Changes to a minibinder against PTS sugar transporter subunit IIA from Chlamydiia

Target sequence: MKNIYPYLDPKLVTFSYQSDRDSVLKELVMNLADHHQFIEPDPFYHAILDREAVVSTGIGMGVAIPHAKMAHYDDFFIAIGINKNGVNWNSLDRQPVRLIFMIGGPDDKQTEYLQILSALTMAIKDDQRRKQMLRLTSPEEIVSLFSDF

Starting binder: MLKALIYKVRQILKDMKNGKTSIEERVKAFKDILKEVKKVLKDKFGDKFIKEMRKAMKKIFKNEDIDEEKKLKRLTDLMQDVYIFLLIRKPD

Predicted structure:
């Protein structure tokens, strides 16, 4: 059974105070690169922005799923951003984004990627989980909300 | 009928990555899927979603600064957006 929990890491949880989308994304990418030397921050950040330019990844419910797949990456990872003030992401429901799930990984593992998207979507549809993410202040507690996924 | 549409989109996404489908074939598949989404999701957010997807598809198709491989990749990304949208709308 594929879950999202194995792709999470407390070190990849960022409590963000940035006021705009691109700054939040850059903050998440820089934190990712600080903990994963394999990640080249400038190419990945550009890939994330290139994807956002196609269509906003703000899916509603205060959630965005920015993502980029890179040919030389071996494994998927999910970096979590929490911005309690909310950031304009041009979401379909016109609500600010407060919960960001940034996904990166290889571009040749489509089935695994679709499984991650399906599991993540089901987990974040839970209003109580989203409320807990906004209340909690510990990266470990944030990640633990997904332990059953 | 929403569950069947989700399954169909998932299969199309697998085919897009595994096969040599042309830009024209992907545009046709995308247009056909959007027609099905319109039939299944007859609300304000569904109409707005379809409008945004059509706009994004036209932008990709008209972009002379990206090569065919990148256009194919971006069309797959749009179909992934449809997949996510349908999953959010699926009843438990």
């Amino acid at each position: 059974m594929k879950n999202i929990y194995p792709y999470l890491d407390p070190k990849l949880v960022t409590f963000s105070y940035q006021s705009d989308r691109d700054s939040v994304l850059k903050e998440l990418v820089m934190n990712l690169a600080d903990h994963h030397q394999f990640i080249e921050p400038d190419p990945f950040y550009h890939a994330i922005l290139d994807r956002e330019a196609v269509v906003s990844t703000g899916i509603g419910m205060g959630v965005a799923i920015p993502h980029a797949k890179m040919a030389h990456y071996d494994d998927f990872f999910i970096a979590i951003g929490i911005n309690k003030n909310g950031v304009n992401w041009n979401s379909l429901d016109r609500q600010p984004v407060r919960l960001i799930f940034m996904i990166g990984g290889p571009d040749d593992k489509q089935t695994e990627y679709l499984q991650i998207l399906s599991a993540l979507t089901m987990a974040i549809k839970d209003d109580q989980r989203r409320k807990q993410m906004l209340r909690l202040t510990s990266p470990e507690e944030i990640v633990s909300l997904f332990s059953d996924f | 009928m929403l569950k069947a549409l989700i399954y169909k989109v998932r299969q199309i996404l697998k085919d897009m990555k595994n096969g040599k489908t042309s830009i024209e074939e992907r545009v046709k598949a995308f247009k056909d899927i959007l027609k099905e989404v319109k039939k299944v999701l007859k609300d304000k957010f569904g109409d707005k979603f379809i409008k945004e997807m059509r706009k994004a598809m036209k932008k990709i198709f008209k972009n002379e600064d990206i090569d065919e491989e990148k256009k194919l990749k971006r069309l797959t990304d749009l179909m992934q957006d449809v997949y996510i949208f349908l999953l959010i709308r699926k009843p438990d």

All structures and outcomes here came from prediction, not measurement, and real binding may differ.

1. Y83T replaced a tyrosine in binder helix 4 that packed on target L114. The mutant was predicted to come out far behind the template, at this point the starting binder. T83 made no steady contact, and several contacts elsewhere were lost. Threonine was probably too short to cover the leucine.

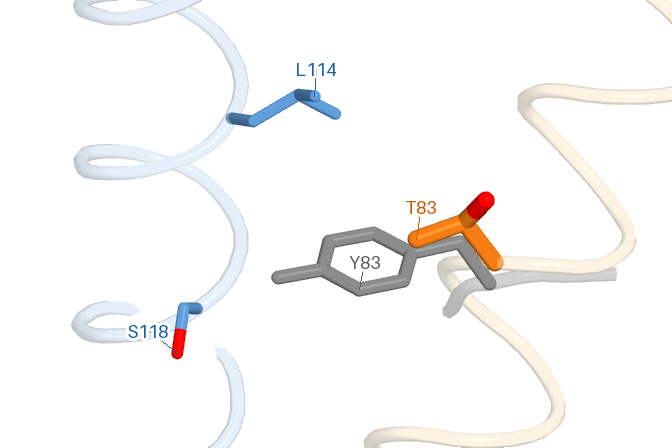
Y83T near target L114 and S118, with the old side chain gray, the new one orange and target residues blue. Each close-up shows one of several predicted models, with close polar atoms joined by dashes; the text counts only contacts that most of the models share.

2. D77I changed a helix 4 aspartate that lay against target R51. This mutant was a stronger predicted binder and became the template. I77 still touched R51 and also reached target V54. A hydrocarbon side chain probably suited both the valine and the nonpolar stem of the arginine.

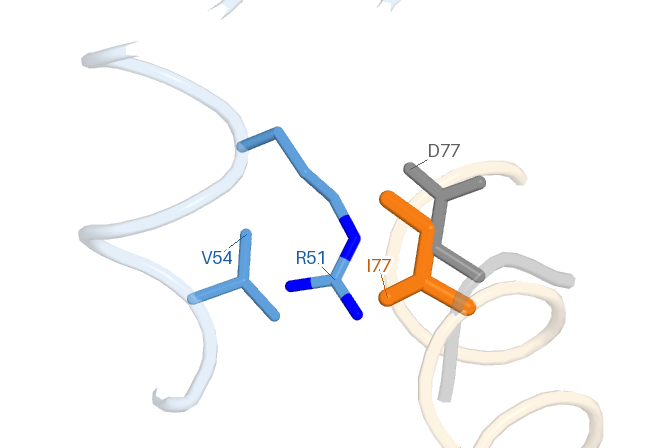
D77I with target R51 and V54.

3. L13K altered a helix 1 leucine resting on target L114. With this change, binding was likely to be much poorer, and the template was kept. K13 still packed on L114, so lost contact was not the explanation. The cost may have come from placing a charge in nonpolar surroundings.

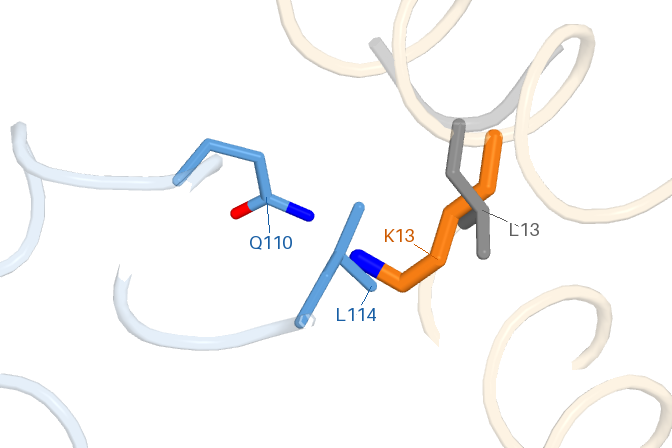
L13K beside target Q110 and L114.

4. F49H, R74N and L87F were made together. F49, in helix 3, packed on target L92. In helix 4, R74 touched target V54, while L87 met target S118 and T121 and made a backbone hydrogen bond to K125. The mutant was expected to fall behind the template and was dropped. H49 and N74 kept the old partners. F87 added target M122 but lost the hydrogen bond, and binder I84 and I88 lost some packing. The larger ring may have shifted the helix, though no change was isolated.

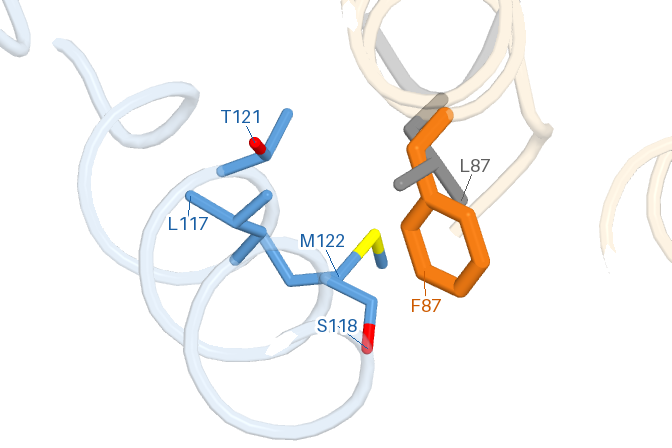
L87F among target L117, S118, T121 and M122.

5. K14D reversed the charge of a helix 1 residue that only grazed target T111 and L114. The mutant was modelled as about as effective as the template, which stayed. D14 merely brushed target Q110, suggesting a position too peripheral for charge to matter much.

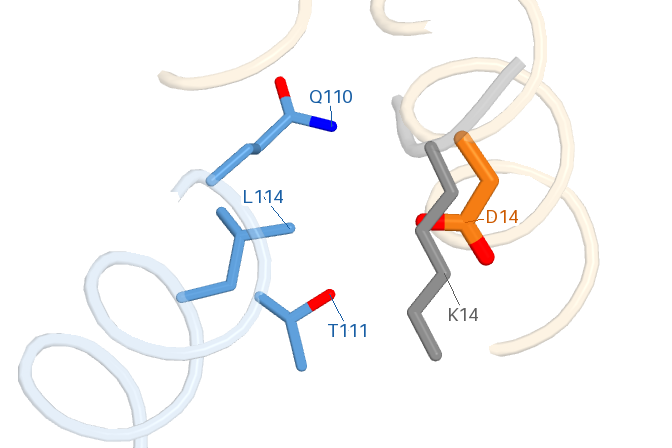
K14D near target Q110, T111 and L114.

6. L13F, L78F and D92E were combined. L13 packed on target L114, L78 in helix 4 on target V55, and D92, at the binder's end, formed a salt bridge with target K125. Binding was likely to be poorer, so none was kept. F13 touched target Q110 as well as L114, F78 met target V54 instead of V55, and E92 lost the salt bridge. That loss or the extra bulk could have been responsible.

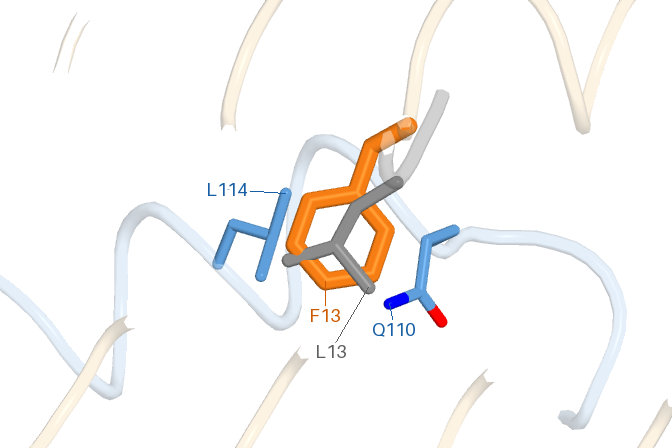
L13F with target Q110 and L114.

7. R10N shortened a helix 1 arginine that lay on target L114. It was predicted to finish level with the template and was not adopted. N10 hardly reached L114, so that contact apparently contributed little.

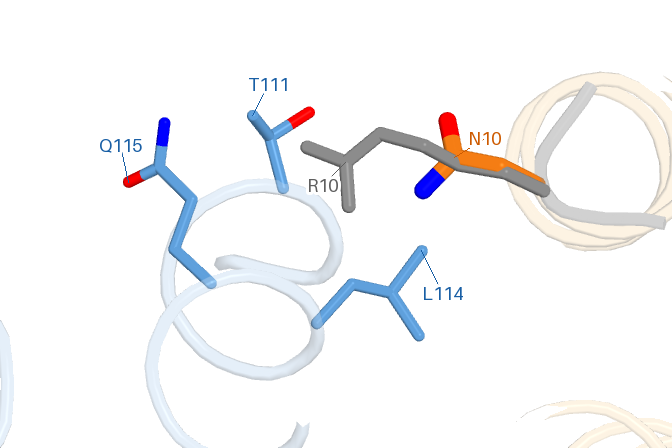
R10N near target T111, L114 and Q115.

8. E52R replaced a helix 3 glutamate in faint contact with target L92. The mutant was computed to be a stronger binder and became the template. R52 packed on L92 and hydrogen-bonded to the backbone of target N90, and binder F85 also packed on L92. Arginine's long stem and hydrogen-bond donors probably let it engage both the leucine and the backbone of this loop.

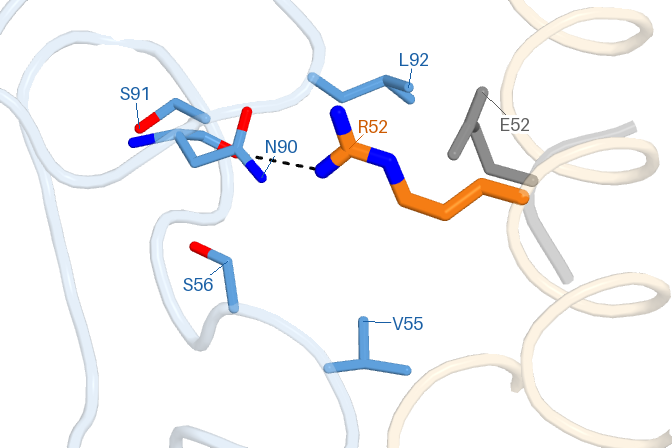
E52R with target V55, S56, N90, S91 and L92.

9. I77V, L78D and P91A came together. I77 packed on target R51 and V54, L78 on target V55, and P91, in the binder's tail, just reached target K125. Binding was likely to be far poorer, and the mutant was discarded. The binder could not be placed reliably on the target, so no contacts could be read. An aspartate facing nonpolar V55 was a plausible cause, but the other changes could have contributed.

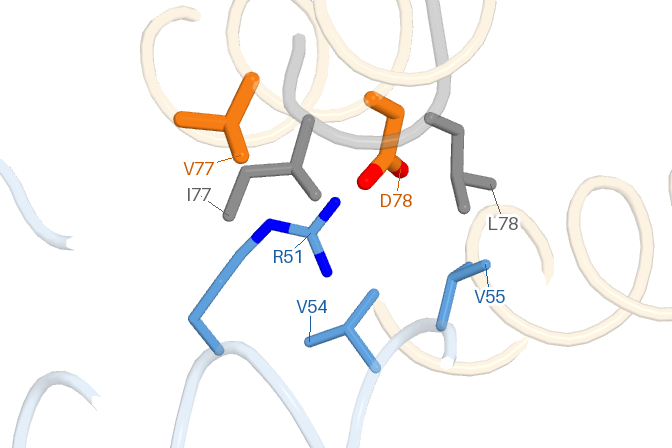
I77V and L78D with target R51, V54 and V55.

10. L13F was tried alone, again replacing the leucine on target L114. It was expected to come out even with the template and was not retained. F13 kept the L114 contact. Set beside L13K, this suggested that nonpolar character mattered more here than exact shape. It also pointed toward L78F or D92E in mutant 6, although the template had since changed.

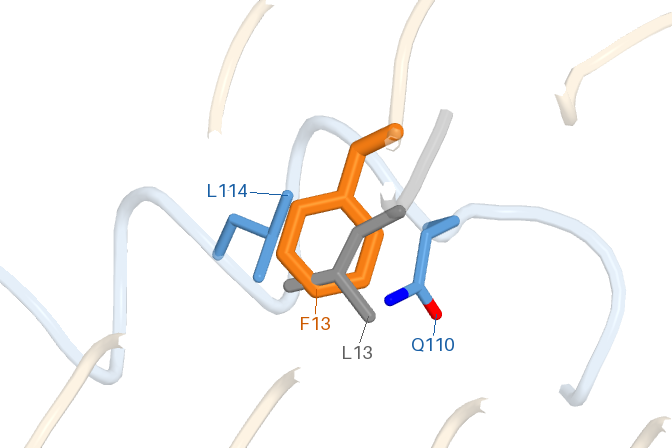
L13F alone, beside target Q110 and L114.

11. R74E, L78F and I88L all lay in helix 4, where R74 touched target V54, L78 target V55, and I88 target I59 and T121. The mutant was a weaker predicted binder and was set aside. All three kept their partners and F78 added V54, while binder M53 lost target V55. The ring may have crowded that patch, but the contacts gave no clear explanation.

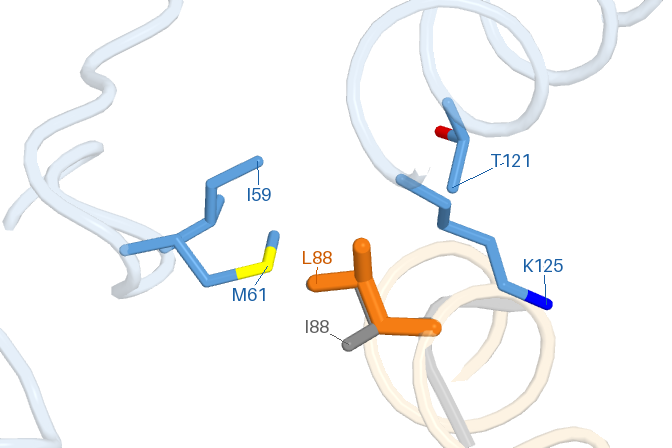
I88L among target I59, M61, T121 and K125.

12. R10L replaced the arginine that, in this template, only skimmed target T111, L114 and Q115. Binding was likely to be comparable, and the template stood. L10 packed on L114 with no evident benefit. As with R10N, this edge position seemed to matter little.

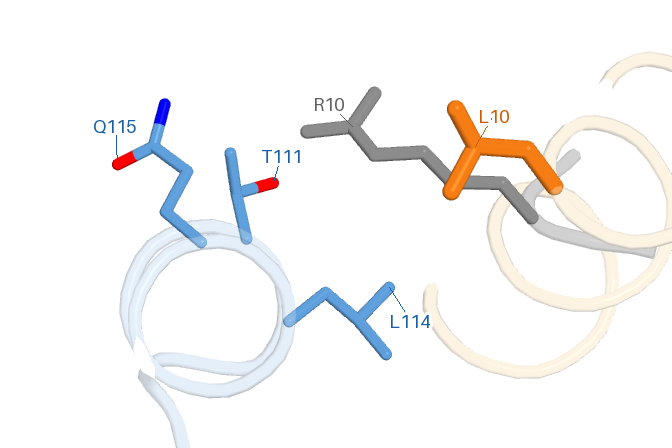
R10L near target T111, L114 and Q115.

13. R52V, L87V and I88E were combined. R52 held the target backbone at N90 and packed on L92; L87 met target S118, T121 and K125; I88 packed on target I59 and T121. The mutant was predicted to trail the template by a wide margin and was dropped. V52 lost the hydrogen bond and most of its packing. V87 added target M122, while the backbone bond to K125 passed to E88, which left I59 for target M61. Losing the arginine and putting a charge on a nonpolar patch could both have hurt.

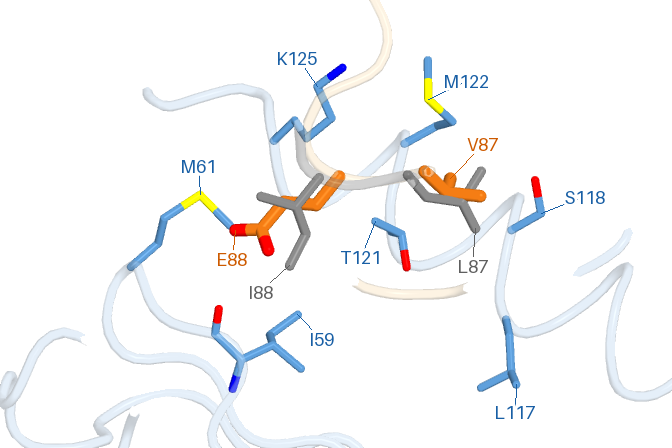
L87V and I88E with target I59, M61, L117, S118, T121, M122 and K125.

14. D81Y replaced a helix 4 aspartate that formed a salt bridge with target R51. The mutant was modelled as a roughly equal binder and was not carried forward. Y81 packed on target V55 and I59 and hydrogen-bonded to the backbone of S56 and G58. These gains probably offset the loss of the salt bridge and of binder M53's contact with V55.

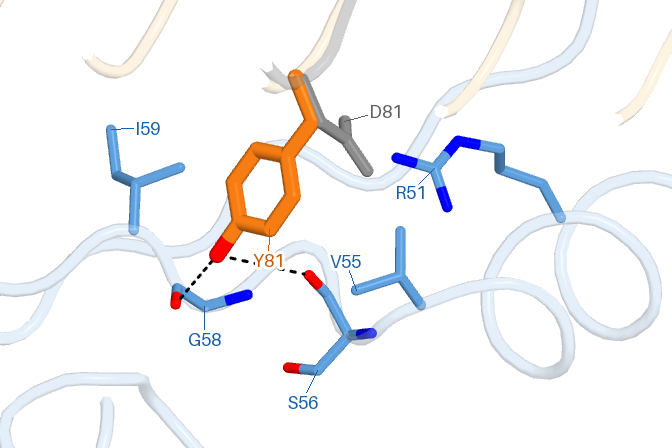
D81Y with target R51, V55, S56, G58 and I59.

15. F45L, K48T and T76E were made together. In helix 3, F45 packed on target L92 and D93, and K48 sat near the like charge of target R94. T76, in helix 4, scarcely touched target Q110. Binding was likely to be better, and all three were kept. L45 retained both contacts, T48 packed on L92, and E76 made a salt bridge with target K69 and a hydrogen bond to Q110. Binder R52 also gained hydrogen bonds to target N90 and S91. Less repulsion and a new charge pair were plausible reasons, but no change could be credited alone.

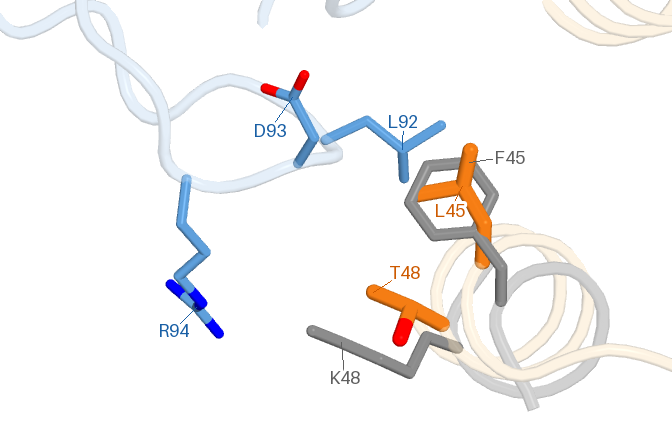
F45L and K48T with target L92, D93 and R94.

Mutant 15 was the best overall, carrying F45L, K48T, E52R, T76E and D77I. It was predicted to bind far better than the starting design, with a confidently modelled interface.

Final binder: MLKALIYKVRQILKDMKNGKTSIEERVKAFKDILKEVKKVLKDKLGDTFIKRMRKAMKKIFKNEDIDEEKKLKRLEILMQDVYIFLLIRKPD

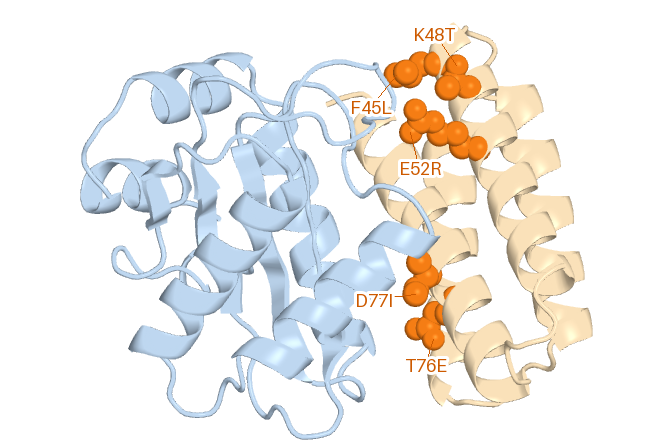
The final complex, with the target pale blue, the binder pale orange and the changed side chains as orange spheres.

The predictions favored a largely nonpolar interface along binder helix 4, flanked by helices 1 and 3. Single changes supported a large side chain such as tyrosine at binder 83 and leucine or phenylalanine at 13, both against target L114. They also supported isoleucine at 77, on target R51 and V54, and arginine at 52, on the target's N90–L92 loop. Binder 81 accepted either aspartate or tyrosine, and positions 10 and 14 tolerated the changes tried.

Combined changes gave weaker support for keeping binder L78 by target V54 and V55, L87 on target S118 and T121, I88 on target I59 and T121, and D92 paired with target K125. The same applied to glutamate at binder 76, facing target K69, and an uncharged residue at 48, near target R94. The predictions argued against shrinking binder 83 to threonine or putting lysine at 13 and, less certainly, against acids at 78 or 88 and phenylalanine at 78 or 87.